# Nanobody variants against a YlxR domain-containing protein

The target is a YlxR domain-containing protein from Pseudodesulfovibrio.

Target sequence: MGGKGHQPERMCVVCRERFPKGELMRYVLPEETDGPDASPVPDPAMNRPGRGYYVCGQARCGERFPKMIVGLMKKRAR

Starting nanobody, numbered sequentially: EVQLVESGGGVVQPGRSLRLSCAASGFTSSKAWDHWVRQAPGKGLEWIGNIFPGGIIYYNPSLKSLVTISRDDSTNTLYLQMNSLRAEDTAIYYCARFDPGPRPGIYWGKGTLVTVSS

Modelled complex:
């Protein structure tokens, strides 16, 4: 257990609050060539290449994240 | 106190199916963000998939054809259906939940051992 200098913080993409990385789930968007039914890939080891999106454990954030990530995937395709 | 308890593990022959359960108690939210994870002997944790509070399910692509996650909101119980089991599916299977309480994060069960052996 780290003392005062523990994990860096990241922002939940839904609620925009900051949490230590260990309190978040990281997802990486699928490759652009995977088609419209590909899902984001969970990255619990925080080592998959690509842009990561972090989501906190609040139920509201879990409800919104799957819908929100579809929009982010569409923005990437523009 | 919050608690996750897995059950349904045991020894099973290759090619058979097995359904694991994860009963959640003590959490203050009825909406759940639950996960299944496994750890094979000598290996790291491998995420199987998760179910979001709205019911959307993400699966590990390498396991997607072999597993199905479901949840019964009335009993606060998460399920993992595994089909066509192989020796490489031998692992300790854990459930985990993101808790939206004052300490947001993942809470883990103790795990249930599945051994696939003839």
């Amino acid at each position: 257990m780290g003392g005062k200098g523990h994990q860096p913080e990241r922002m939940c993409v839904v609620c925009r609050e900051r949490f230590p990385k260990g309190e978040l789930m990281r997802y990486v968007l699928p490759e652009e060539t995977d088609g419209p039914d590909a899902s984001p890939v969970p990255d619990p080891a925080m080592n998959r290449p690509g842009r990561g999106y972090y989501v906190c454990g609040q139920a509201r954030c879990g409800e919104r994240f799957p819908k929100m990530i579809v929009g982010l995937m569409k923005k990437r395709a523009r | 106190e919050v608690q996750l308890v897995e059950s349904g593990g045991g020894v099973v022959q290759p090619g058979r199916s097995l359904r694991l359960s994860c009963a959640a108690s003590g959490f203050t939210s009825s909406k759940a963000w639950d996960h299944w994870v496994r750890q094979a002997p000598g290996k790291g944790l491998e995420w199987i998939g998760n179910i979001f509070p709205g019911g959307i399910i993400y699966y590990n692509p390498s396991l997607k054809s072999l597993v199905t996650i479901s949840r019964d909101d009335s009993t606060n119980t998460l399920y993992l259906q595994m089909n066509s089991l192989r020796a490489e599916d031998t692992a300790i299977y854990y459930c985990a939940r993101f808790d939206p309480g004052p300490r947001p994060g993942i809470y883990w069960g103790k795990g249930t051992l599945v051994t696939v052996s003839s």

Every structure and every effect on binding described here comes from computation, with no experiment behind it.

## 1. F52M

With F52M in CDR2, the modelled interface deteriorates. The parent's phenylalanine lies against target Y27 and the helix residues G62, F65 and P66. The variant cannot be placed reliably, so it is only an inference that a flexible methionine fills this largely nonpolar patch less well.

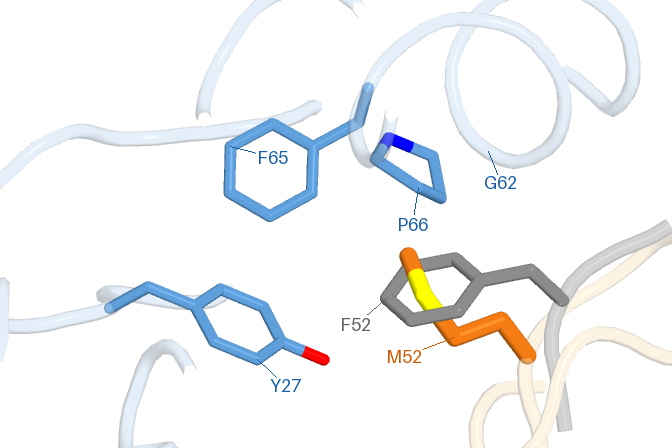
F52M, with the old side chain in gray, the new one in orange, and target Y27, G62, F65 and P66 in blue. Only one of the repeated predictions is pictured each time, with dashes for its possible hydrogen bonds; the text counts only contacts that most of the models share.

## 2. Y59W

Y59W, also in CDR2, leaves the modelled interface about level. Either ring only grazes target S39. New contacts appear elsewhere, including binder H35 against target M25, but they bring no net benefit and the change is dropped.

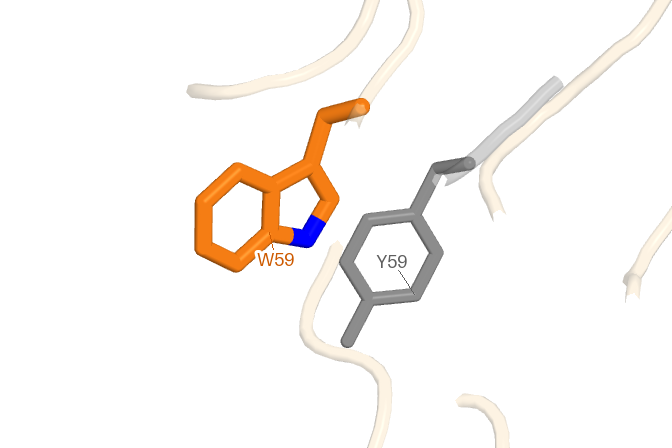
Y59W, with no target residue near enough to draw.

## 3. D99E

The modelled interface improves with D99E in CDR3, and this variant becomes the parent. Glutamate keeps the negative charge and adds a methylene. Both residues make only marginal contact with target G57, so the contacts do not explain the gain.

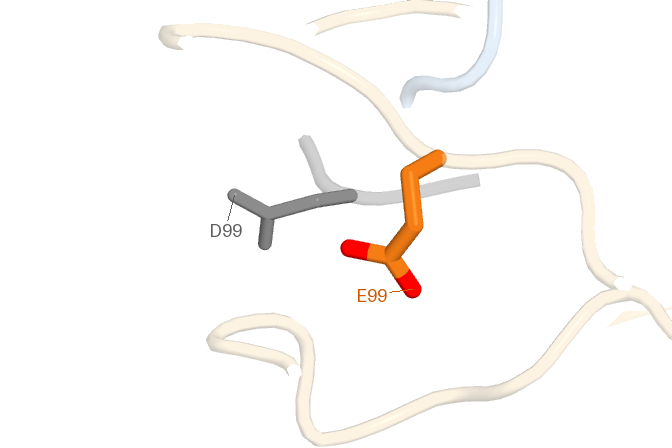
D99E, with no target residue within drawing range.

## 4. Y58W

Y58W in CDR2 improves the modelled interface and is carried forward alongside D99E. In the parent, the tyrosine rests on target P66 and hydrogen-bonds to its backbone. Tryptophan gives up that bond but spreads across target Y27, S39, P40, F65, P66 and I69, while binder H35 picks up target P42. Covering this mostly hydrophobic surface is probably worth more than the lost polar contact.

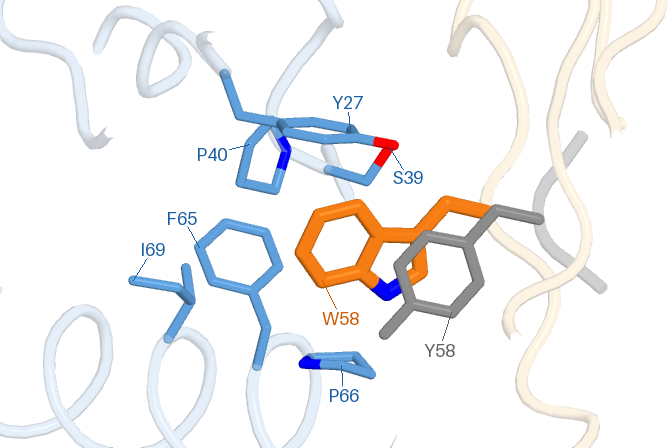
Y58W beside target Y27, S39, P40, F65, P66 and I69.

## 5. Y59G

Removing the side chain with Y59G makes little difference to the modelled interface. The backbone hydrogen bond from binder Y59 to target S39 disappears, as does the packing of binder W33 against target Y27. Neither the ring nor that bond seems essential, but the parent keeps tyrosine.

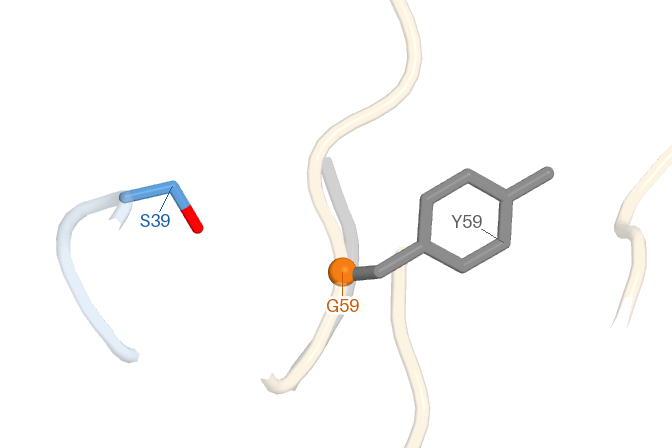
Y59G beside target S39.

## 6. F52K

The modelled interface deteriorates sharply with F52K. No dependable pose emerges to show where the lysine goes. A likely cause is the cost of burying a charge where phenylalanine covers target Y27, G62, F65 and P66, none of which can neutralize it.

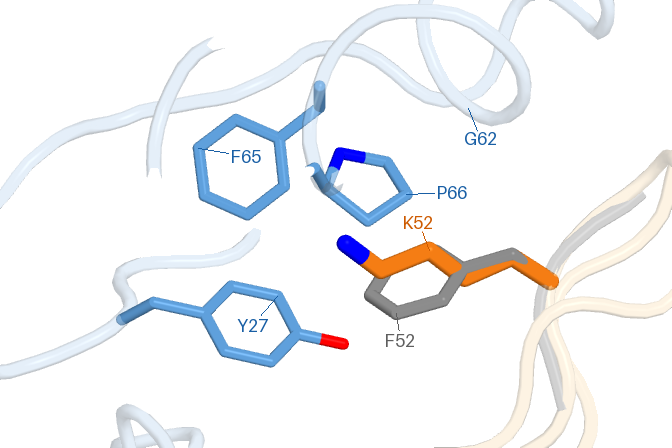
F52K laid onto the parent's pose, with target Y27, G62, F65 and P66.

## 7. F52N

Under F52N, the modelled interface deteriorates. The nanobody shifts, and asparagine only skims target G57, Q58, A59 and G62, leaving the ring's other partners behind. Binder W33 gains target L24, M25 and C56 but loses its hydrogen bond to target Y27, and binder K31 loses its salt bridge to target E63. A small polar amide appears unable to hold CDR2 on the hydrophobic patch.

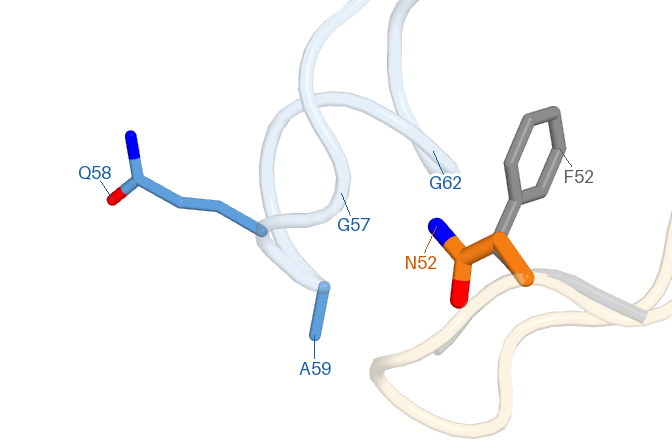
F52N, with the parent laid onto the new pose and target G57, Q58, A59 and G62 drawn.

## 8. K31Y

With K31Y in CDR1, the modelled interface holds steady, and the parent stays. Lysine contacts target A59 and pairs with target E63. Tyrosine keeps the first contact and trades the salt bridge for a hydrogen bond to the backbone of target G57. Binder W33 also stops packing against target Y27. The charge pair looks dispensable.

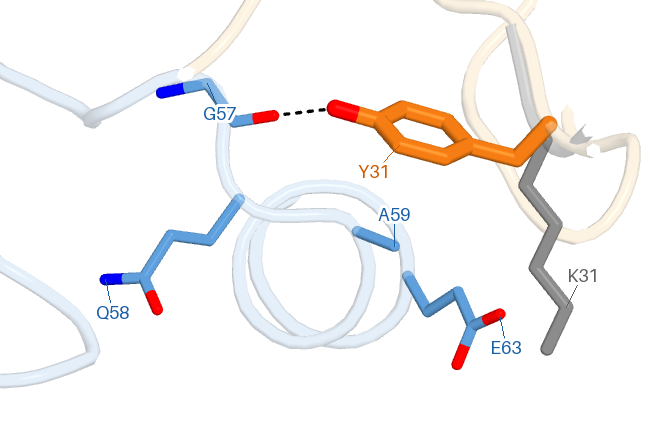
K31Y near target G57, Q58, A59 and E63.

## 9. W58N

W58N causes a large deterioration of the modelled interface. Tryptophan bridges the target loop at S39 and P40 and the helix at F65, P66 and I69, whereas the variant has no trustworthy pose. Asparagine is presumably too short and too polar to replace that aromatic surface.

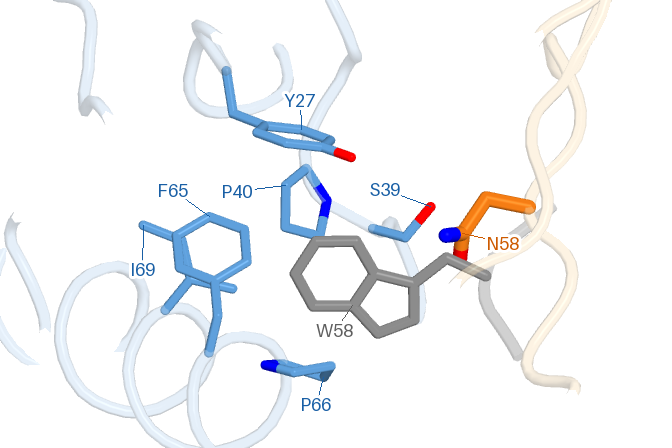
W58N with target Y27, S39, P40, F65, P66 and I69.

## 10. W58F

The modelled interface is essentially unchanged by W58F. Phenylalanine retains target P40, P66 and I69 and adds V70, while giving up Y27, S39 and F65. Binder Y59 also loses its backbone bond to target S39. This suggests that a hydrophobic ring matters more here than its exact size. Tryptophan stays in the parent.

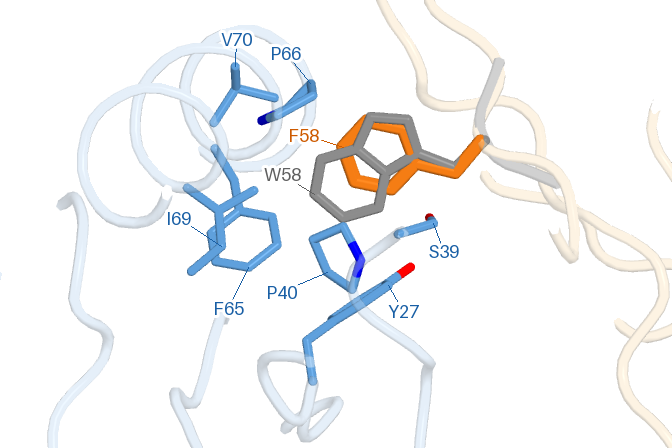
W58F among target Y27, S39, P40, F65, P66, I69 and V70.

## 11. P53Y

When CDR2 takes P53Y, the modelled interface deteriorates. Proline sits against target A59 and G62, whereas tyrosine lies on target E63. Binder F52 loses target G62, and binder W33 gains target M25 and F65 but loses G57 and its hydrogen bond to Y27. The compact, rigid proline may help seat its neighbors.

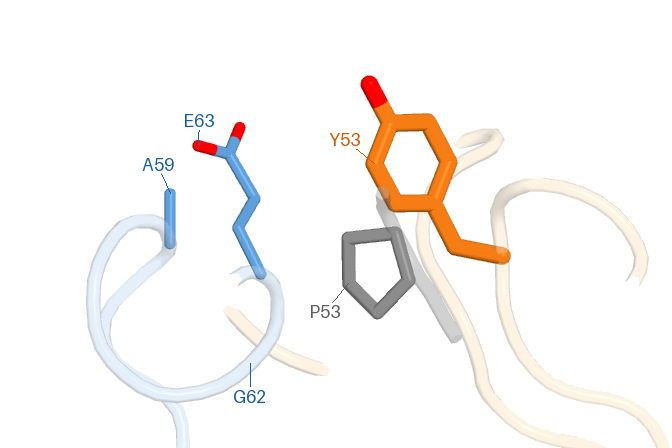
P53Y next to target A59, G62 and E63.

## 12. F98A

F98A in CDR3 makes the modelled interface deteriorate severely. The ring covers target E23, L24, M25, C56 and G57, while alanine scarcely reaches M25. Binder K31, P53 and Y59 lose contacts too, which suggests that F98 is an anchor that also steadies the other loops.

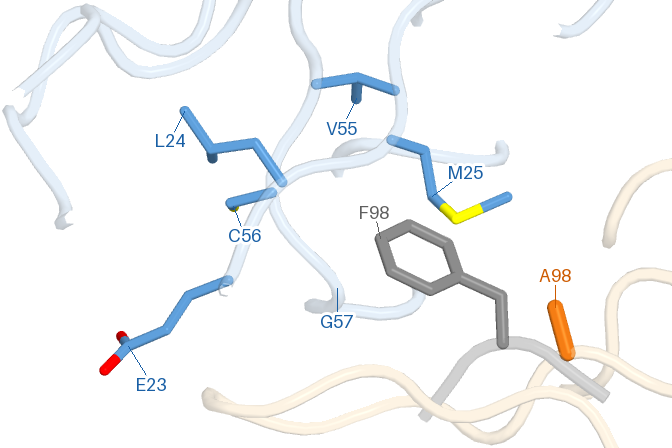
F98A with target E23, L24, M25, V55, C56 and G57.

## 13. G54A

The modelled interface deteriorates with G54A in CDR2. Alanine presses against target E63, which glycine hardly meets, but binder F52 loses target G62 and binder I56 loses target K67. The methyl may nudge the loop away, or the turn may need glycine's backbone freedom. An added contact can cost more than it brings.

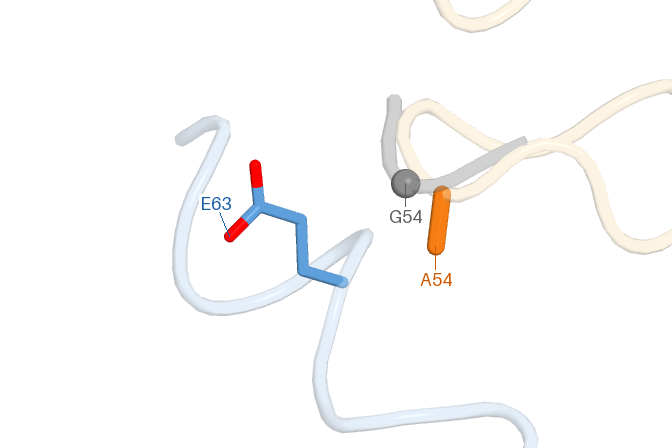
G54A beside target E63.

## 14. K31R

K31R has no appreciable effect on the modelled interface and is not kept. Although arginine preserves the charge, it forms no salt bridge with target E63 and only brushes target A59. As with K31Y, the lysine's contacts appear to contribute little.

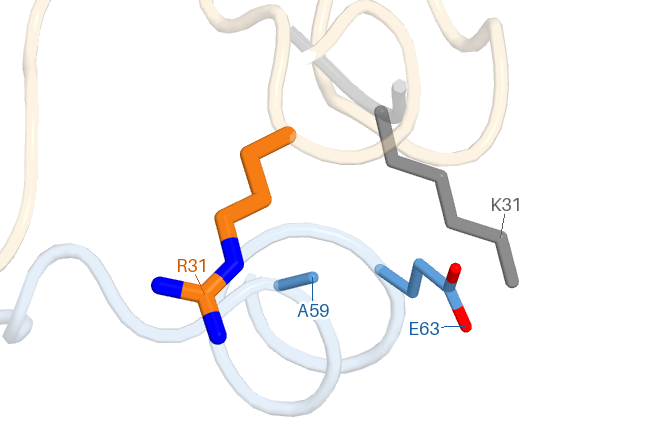
K31R near target A59 and E63.

## 15. Y59H

After Y59H, the modelled interface stays much the same, so tyrosine remains. Histidine loses the backbone hydrogen bond to target S39 and keeps only a glancing contact. With tryptophan, glycine and histidine all tolerated, this binder position looks peripheral.

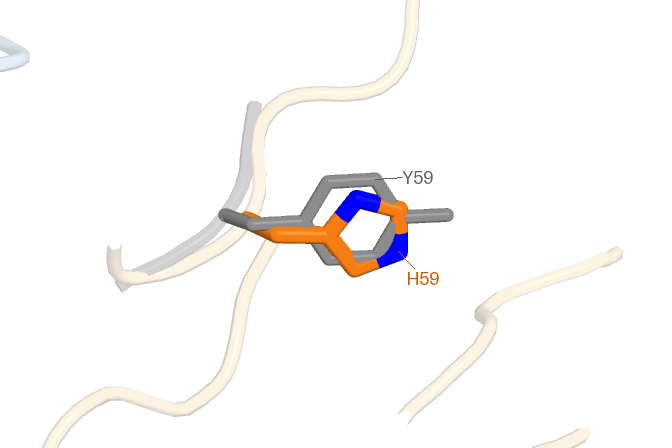
Y59H, with no target residue close enough to show.

## 16. F52L

F52L improves the modelled interface and joins D99E and Y58W in the parent. Of the ring's target partners, Y27, G62, F65 and P66, leucine keeps only P66. However, binder W33 now reaches target F65, and binder H35 gains target M25 and P44. The gain comes despite the loss of binder K31's contacts and of the hydrogen bond from W33 to target Y27.

One reading is that a compact, branched hydrophobe lets its neighbors settle closer, without the flexibility of methionine or the polarity of asparagine and lysine.

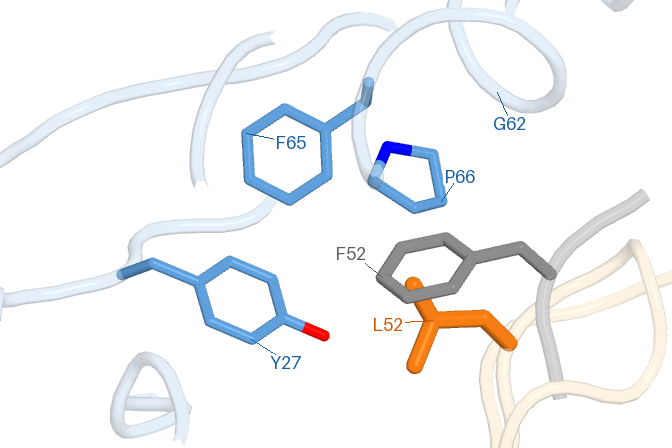
F52L with target Y27, G62, F65 and P66.

## 17. L52W

With L52W, the modelled interface deteriorates greatly, and leucine is retained. Tryptophan extends from target P66 onto Y27, G62 and F65, and other CDR2 residues gain contacts. Meanwhile, binder W33 loses target G62 and F65, and binder H35 loses target M25. The bulky indole plausibly takes space that W33 uses better.

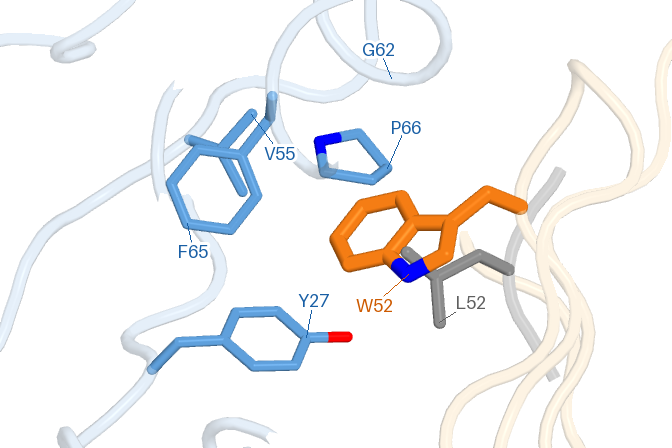
L52W with target Y27, V55, G62, F65 and P66.

## The resulting design

The best design overall is F52L/Y58W/D99E. Its modelled interface is greatly improved over the start, and the predicted complex is of moderate confidence.

Final sequence: EVQLVESGGGVVQPGRSLRLSCAASGFTSSKAWDHWVRQAPGKGLEWIGNILPGGIIWYNPSLKSLVTISRDDSTNTLYLQMNSLRAEDTAIYYCARFEPGPRPGIYWGKGTLVTVSS

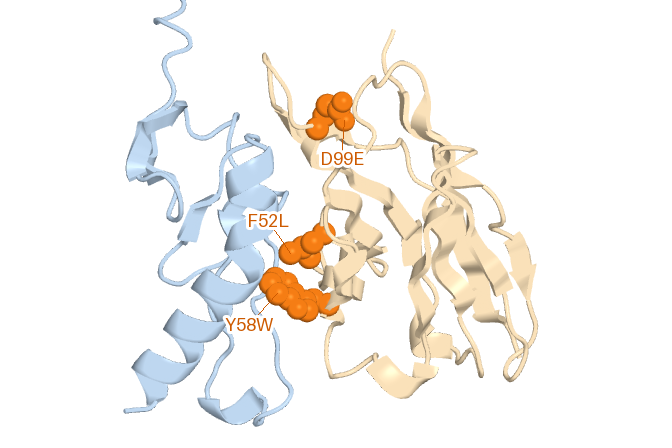
The whole final complex, with the target in pale blue, the binder in pale orange, and the side chains changed by F52L/Y58W/D99E as orange spheres.

## What this target wants from a binder

The predictions favor aromatic anchors in both CDR2 and CDR3. Binder position 58 does best with tryptophan or phenylalanine against target P40, P66 and I69, while binder F98 covers the patch around target L24, M25 and C56. Between them, binder W33, H35 and N50 together contact target M25, Y27 and P42, although no variant tests those positions.

At binder position 52, the predictions prefer a moderately sized hydrophobe, with leucine ahead of phenylalanine. They also favor keeping P53 and G54, and glutamate over aspartate at 99 for reasons the contacts leave open. Binder positions 31 and 59 tolerate every change tried.

For predicted binding, the changes most worth avoiding are lysine or tryptophan at 52, asparagine at 58 and alanine at 98. Methionine or asparagine at 52 and added bulk at 53 or 54 are also disfavored.